Designing a Minibinder for Cysteine Desulfurase

How does a small protein grip a surface where oily side chains lie among charges and exposed backbone? Covering a nonpolar group is generally favorable, but covering a polar one strips away water that something must replace. Our site on cysteine desulfurase from Lactobacillaceae poses this problem across helices, strands and a loop.

Target sequence: MAFEKAVKLLGDTDTYTISSDIKSYALRDLGFTISKRGTYSYEAPLDQKSPFTPAARLKITVSPELDGFKMNTVNQSGTMSVNIFSHDRTAEFTEQLNFILANLIARDVLVKN

Starting binder, 78 residues: SIEVRLARAQEGFFREGIAEMQGKAGRLSAGQRRELERIKRLFREAAALPTPRLSPYLAVVNRMMDLKNSFDESERRQ

Every structure and outcome here is a computed prediction, untested by experiment. Each mutant is built on the best design so far, called the template, and compared with it. Substituted residues always belong to the binder, and the partners they touch belong to the target.

Ala9, in the binder's first helix, grazes target Gln48, while Met65, in its third helix, rests on target Phe52. What happens with Ala9Ser and Met65Glu?

Prediction: The pair is expected to weaken binding greatly, and no reliable bound arrangement emerges. A carboxylate may be a poor neighbor for an aromatic face, although the serine could also contribute.

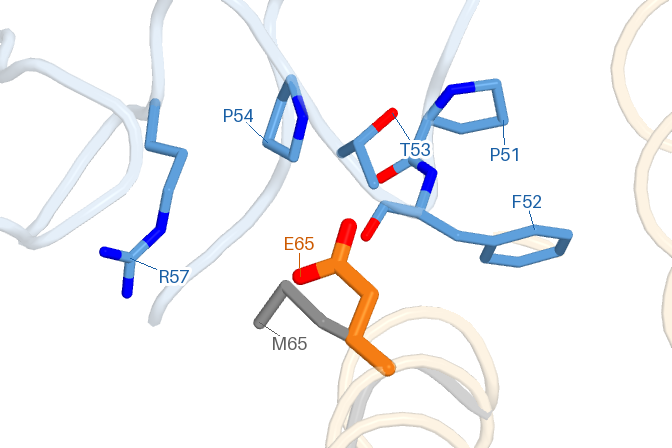
Met65Glu is overlaid on the template's pose near target Phe52 and Arg57, with the old side chain gray, the new one orange and target residues blue. In every panel, a dashed line is a polar contact in that particular model; the discussion ignores those that don't recur across predictions.

Both Met65 and nearby Lys68 lie against target Phe52. How do Met65Arg and Lys68Met fare together?

Prediction: They are predicted to strengthen binding, and this mutant becomes the template. Both new side chains still touch Phe52, and Arg65 adds a salt bridge to target Glu43, despite the like charge of target Arg57 nearby. Either the ion pair or the oilier residue at 68 could be responsible.

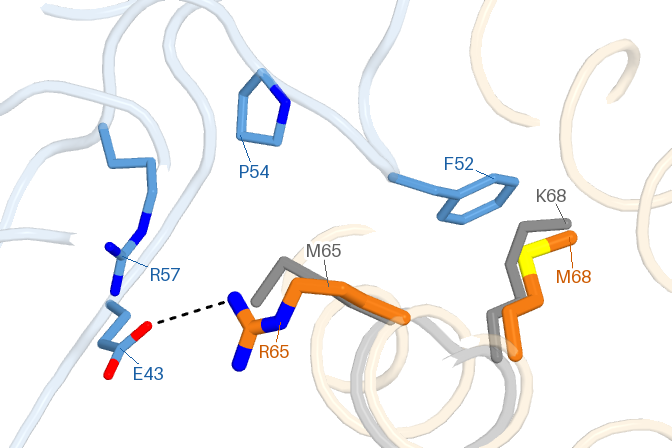
Met65Arg and Lys68Met appear with target Glu43, Phe52 and Arg57.

In the third helix, Leu58 contacts target Pro45 and Ile100, and Asn62 hydrogen-bonds to the backbone of target Glu43. What follows from Leu58Thr with Asn62Lys?

Prediction: Modelled binding weakens sharply, leaving the binder's placement uncertain. Threonine offers less nonpolar surface, and lysine may be too long to preserve the backbone bond.

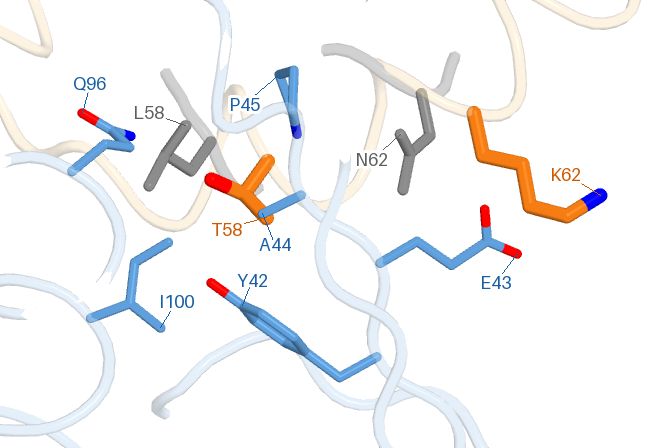
Leu58Thr and Asn62Lys are shown with target Glu43, Pro45 and Ile100.

Phe13, in the first helix, covers target loop residues Lys49, Pro51 and Phe52. Leu54, in a binder loop, only brushes target Gln96 in this template. What do Phe13Ala and Leu54His do?

Prediction: Much weaker binding is expected. Ala13 reaches only Pro51, and His54 meets target Phe99. Binder Leu58 also shifts from target Ile100 to Tyr42 and Ala44. Lost coverage of the target loop is a plausible cause, though neither substitution is isolated.

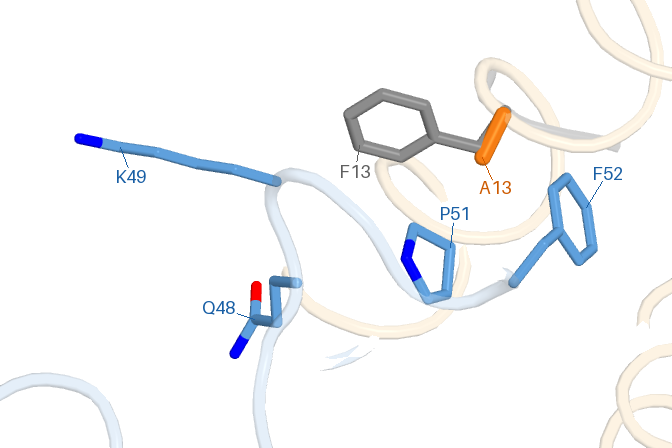
Phe13Ala is drawn beside target Lys49, Pro51 and Phe52.

Ile2, in the first helix, touches target Glu95, and Ser55, in the third, hydrogen-bonds to target Asn103. What if both become rings, through Ile2Phe and Ser55His?

Prediction: This is predicted to weaken binding severely. Phe2 adds contact with target Phe99, while His55 touches target Leu30 and bonds to the backbone of Asp29. Binder Leu58, however, loses target Ile100, so the new contacts may come at the expense of existing packing.

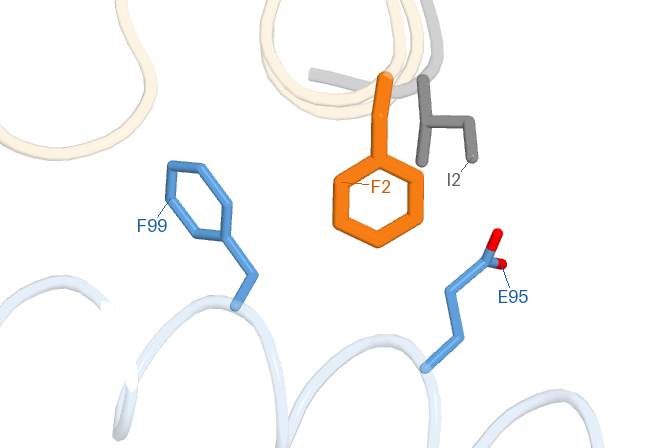
Ile2Phe appears with target Glu95 and Phe99.

Return to Phe13 and its target partners Lys49, Pro51 and Phe52. What does Phe13His do alone?

Prediction: It is expected to strengthen binding, and His13 joins the template. Histidine keeps those contacts and adds hydrogen bonds to the backbone of target Gln48 and Lys49. A flat ring bearing nitrogens seems to suit a loop that offers both nonpolar surface and polar backbone.

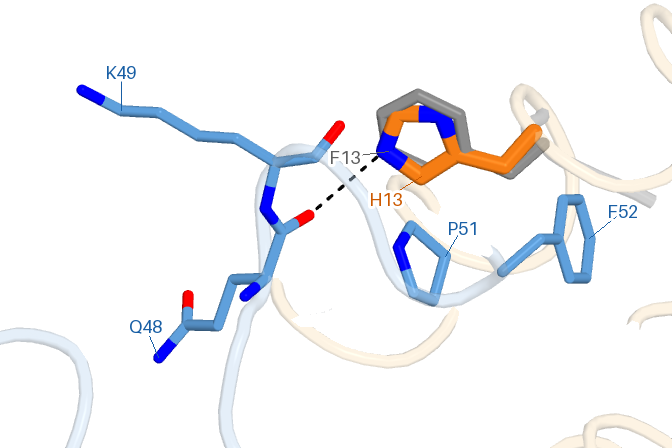
Phe13His is shown with target Gln48, Lys49, Pro51 and Phe52.

Leu54 now leans on target Phe99, while Arg65 pairs with target Glu43 and lies along Phe52. Where do Leu54Ser and Arg65Lys lead?

Prediction: Computed binding weakens greatly, with no dependable pose. Serine cannot supply leucine's oily bulk, and lysine keeps the charge without arginine's broad, flat tip. Either difference might matter.

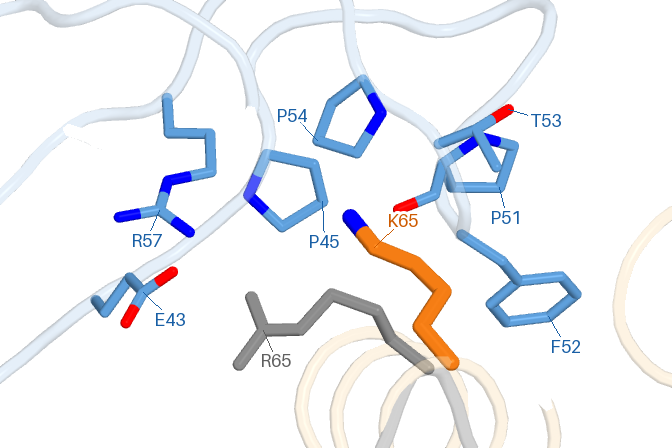
Arg65Lys is overlaid on the template's pose near target Glu43, Phe52 and Arg57.

Consider Leu54 on target Phe99 together with Leu58 on target Ile100. How does the interface respond to Leu54Met and Leu58Ala?

Prediction: The substitutions are predicted to weaken binding drastically, and the binder cannot be placed with confidence. Alanine probably leaves a gap beside Ile100, although methionine's share is unknown.

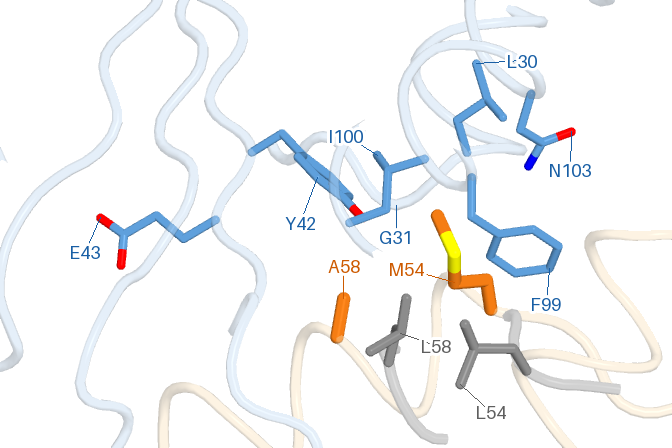
Leu58Ala and Leu54Met appear with target Tyr42, Phe99 and Ile100.

Leu6, in the first helix, touches target Gln48, and His13 both covers and hydrogen-bonds to the same loop. What about Leu6His with His13Val?

Prediction: Expected binding is far weaker. His6 bonds to target Gln96 and touches Phe99, but Val13 retains only target Pro51. The salt bridge from binder Arg5 to target Glu95 also disappears, suggesting that the first helix sits differently.

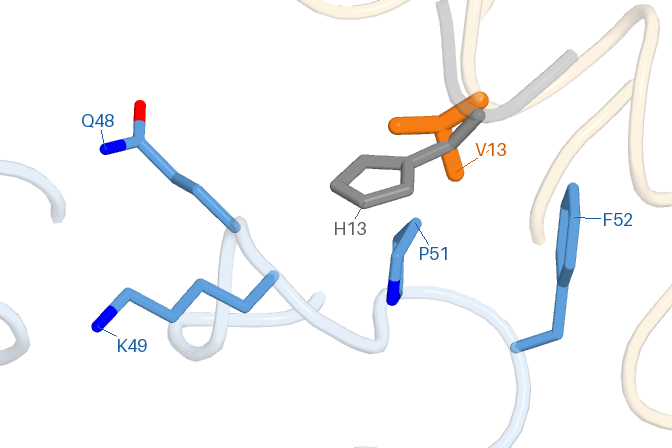
His13Val is drawn with target Gln48, Lys49, Pro51 and Phe52.

Arg5 makes that bridge from the first helix to Glu95 on a target helix. What is the effect of Arg5Asn by itself?

Prediction: It is predicted to weaken binding greatly. Asn5 finds no lasting partner, and binder His13 loses its bond to the backbone of target Lys49. The long, positive side chain may help hold the whole helix in position.

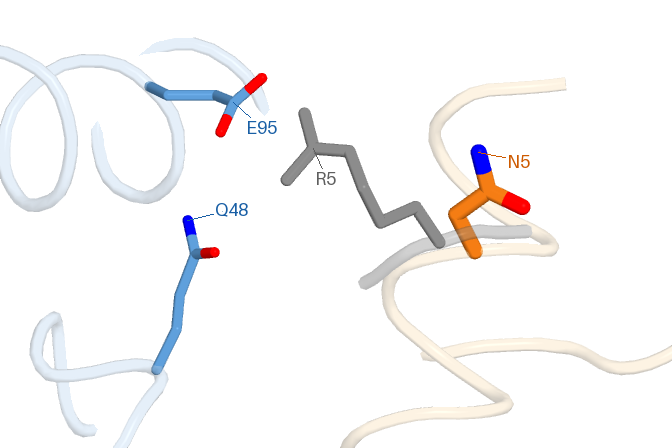
Arg5Asn appears with target Gln48 and Glu95.

In this template, Ala9 has no steady partner and Ser55 just grazes target Asn103. What do Ala9Thr and Ser55Phe bring?

Prediction: Together they strengthen modelled binding, and both enter the template. Thr9 only skims target Gln48, whereas Phe55 nestles among target Leu30, Phe99, Ile100, Asn103 and Leu104. Filling this largely nonpolar helical patch is a plausible explanation, but threonine's contribution cannot be separated.

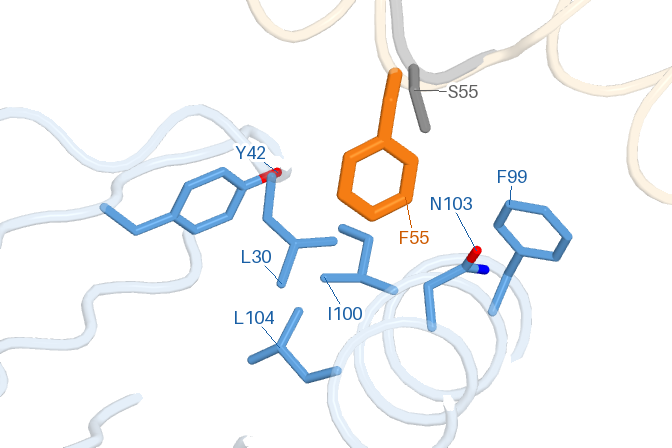
Ser55Phe is shown with target Leu30, Phe99, Ile100, Asn103 and Leu104.

With Phe55 in that patch and Arg65 against target Glu43 and Phe52, what comes of Phe55Met and Arg65Met?

Prediction: Computed binding is essentially unchanged, so the template stays. Met55 touches target Ile100 and Asn103, and Met65 keeps Phe52 without the salt bridge. The reduced contacts do not explain the tie, which suggests that neither the ring nor this bridge is indispensable.

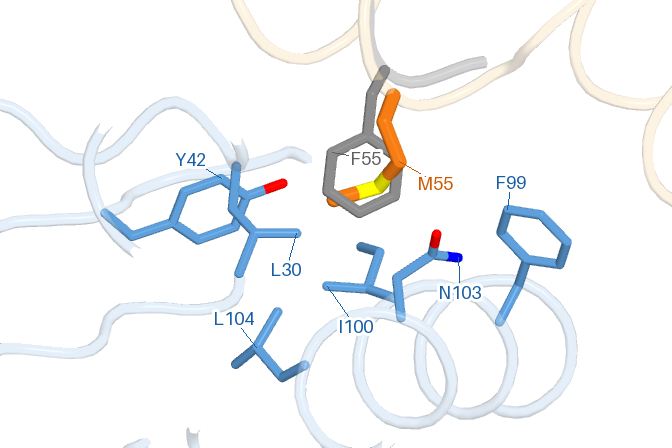
Phe55Met appears with target Leu30, Phe99, Ile100 and Asn103.

Ile2 now scarcely reaches target Glu95, while Val61, in the third helix, fits against target Pro45, Pro51 and Phe52. How do Ile2Glu and Val61Met compare?

Prediction: They are expected to weaken binding sharply. Glu2 brings its negative charge near Glu95. Met61 keeps valine's partners, but binder Leu58 loses Pro45. Repulsion, crowding or both could be at work.

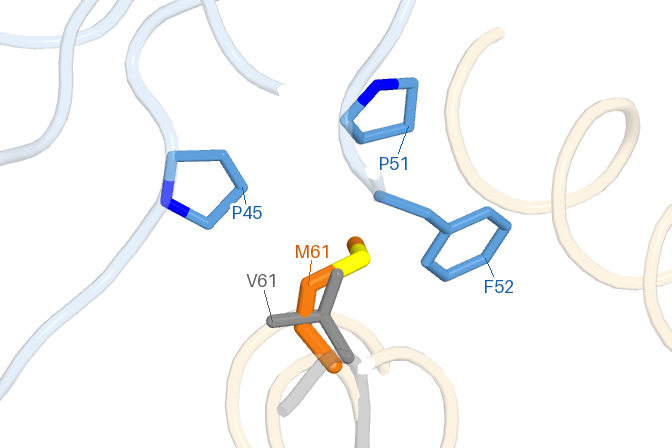
Val61Met is drawn with target Pro45, Pro51 and Phe52.

Phe14, in the first helix, meets target Phe52. What difference does the added hydroxyl of Phe14Tyr make?

Prediction: Modelled binding becomes much weaker. Tyr14 still touches Phe52, and binder Asn62 even gains packing against target Glu43, so the contacts offer no explanation. The hydroxyl might lose water without gaining a partner, but that is conjecture.

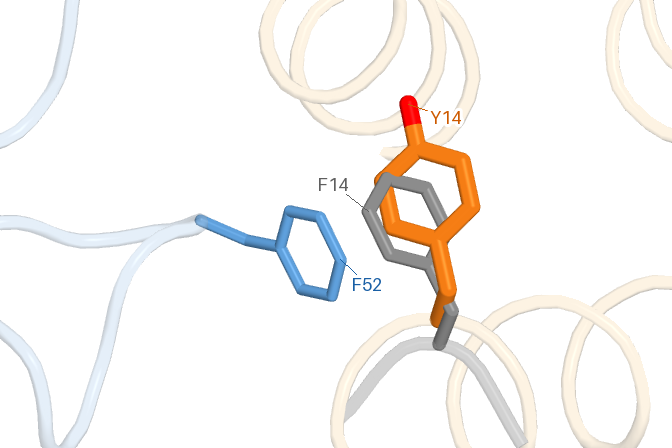
Phe14Tyr appears beside target Phe52.

Leu6 now spans target Gln48 and Phe99. What happens when Leu6Asp puts a charge there?

Prediction: The substitution is predicted to weaken binding. Asp6 and binder Gln10 both gain hydrogen bonds to Gln48, but Asp6 gives up Phe99 and sits near negative target Glu95. The new bonds apparently fail to repay the lost packing and repulsion.

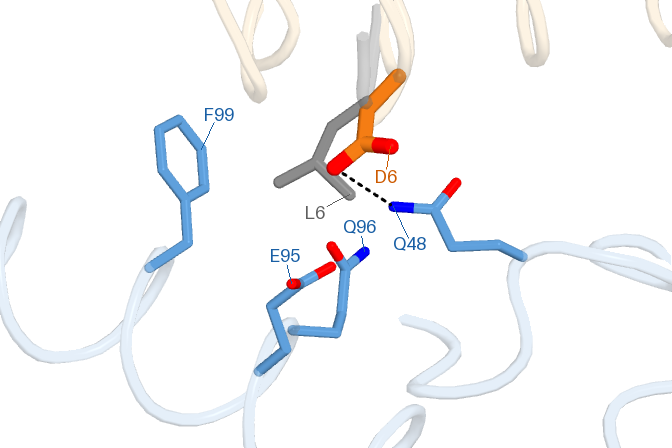
Leu6Asp is shown with target Gln48, Glu95 and Phe99.

Glu3, in the first helix, lies against target Phe99, and Leu58 spans target Pro45 and Ile100. What should we expect from Glu3Ile and Leu58Phe?

Prediction: Computed binding weakens greatly. Ile3 retains Phe99, and Phe58 adds target Ala44 to leucine's partners. The contacts alone do not account for this, though the rigid ring may fit poorly, or isoleucine may be too exposed to water.

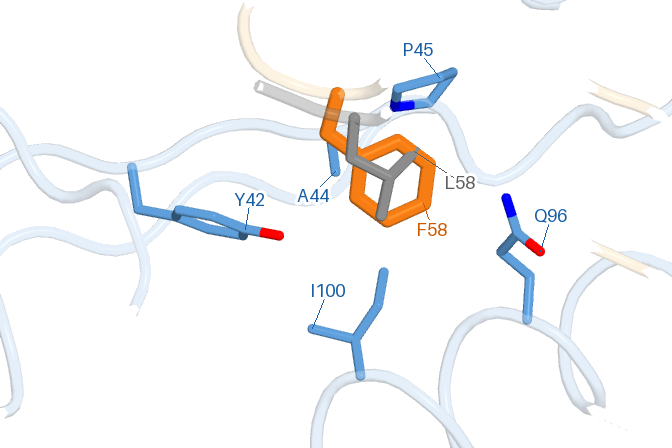
Leu58Phe appears with target Ala44, Pro45 and Ile100.

Gln10 rests on target Pro51, one helical turn from where Leu6 touches target Gln48 and Phe99. How do Leu6Phe and Gln10Arg fare?

Prediction: Far weaker binding is predicted. Phe6 adds contact with target Glu95, and Arg10 adds a bond to target Gln96. Yet binder His13 loses its bond to target Lys49, and binder Leu58 leaves target Pro45. The larger side chains may push other residues out of place.

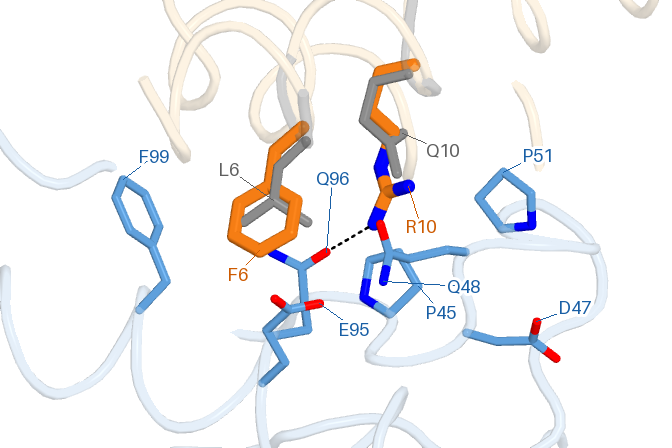
Leu6Phe and Gln10Arg are drawn with target Gln48, Pro51, Glu95, Gln96 and Phe99.

Glu3 touches target Phe99, and Arg65 touches target Phe52 while pairing with Glu43. What if Glu3Phe and Arg65Phe offer each aromatic partner another ring?

Prediction: This is expected to weaken binding severely, and no trustworthy pose results. Since the Met65 mutant manages without the bridge, ring bulk or the loss of Glu3 seems a likelier cause.

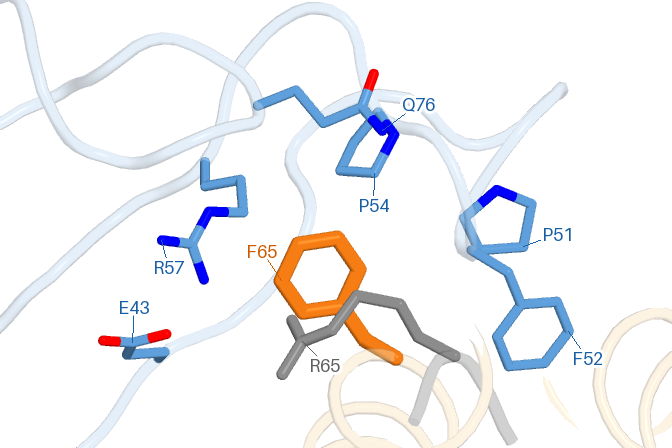
Arg65Phe appears with target Glu43, Phe52 and Arg57.

Take Glu3 on target Phe99 again, and Phe55 among target Leu30, Phe99, Ile100, Asn103 and Leu104. What results from Glu3Asp with Phe55Ile?

Prediction: The pair weakens modelled binding. Asp3 still meets Phe99, but Ile55 reaches only Leu30 and Asn103. Branching near the backbone may keep isoleucine from Ile100, which phenylalanine and methionine both reach, though the shorter acid could also matter.

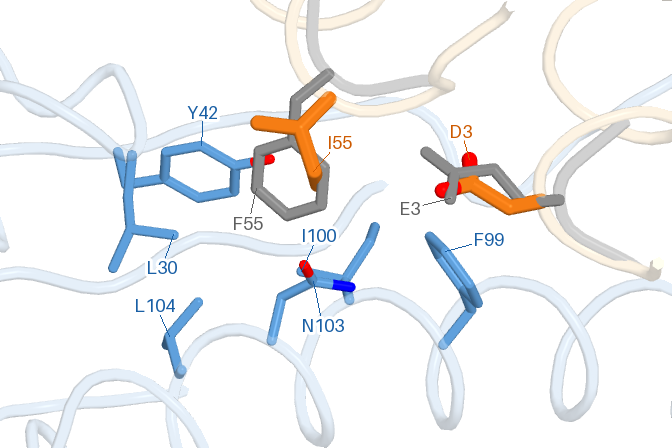
Phe55Ile and Glu3Asp are shown with target Leu30, Phe99, Ile100 and Asn103.

The best design of the series carries Ala9Thr, Phe13His, Ser55Phe, Met65Arg and Lys68Met. It is predicted to bind far more strongly than the starting design, with a confidently modelled interface.

Final sequence: SIEVRLARTQEGHFREGIAEMQGKAGRLSAGQRRELERIKRLFREAAALPTPRLFPYLAVVNRMRDLMNSFDESERRQ

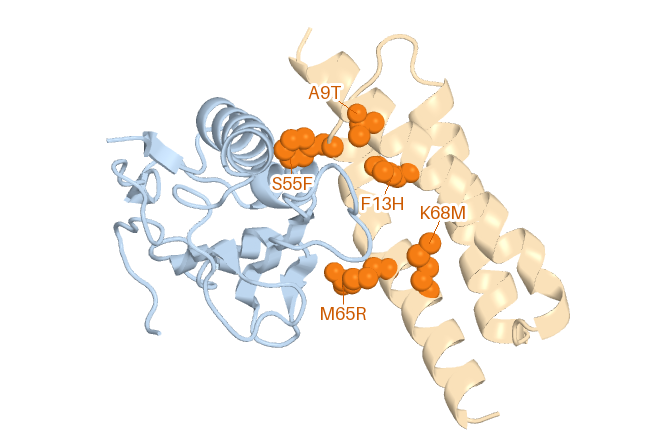
The whole final complex shows the target in pale blue and the binder in pale orange, with side chains that differ from the start as orange spheres.

What, then, does this target want? The predictions favor nonpolar coverage of two regions. Around target Pro51 and Phe52, the binder supplies Phe14, Val61, Met64, Met68 and the long side chain of Arg65. Around target Phe99 and Ile100, it supplies leucines at 6, 54 and 58 and a far-reaching hydrophobic residue at 55. Phenylalanine serves there, and methionine does about as well when accompanied by Met65.

The predictions also favor well-placed polar groups, most clearly binder His13 against the target loop's backbone and binder Arg5 opposite target Glu95. Binder Asn62 and Arg65 engage target Glu43, though their separate value is less certain. The predictions disfavor an acid at binder position 6 and tyrosine at 14. Paired substitutions also caution against shrinking 13, 54 or 58, placing acids at 2 or 65, and enlarging side chains that already fit, since added contacts often accompany weaker predicted binding.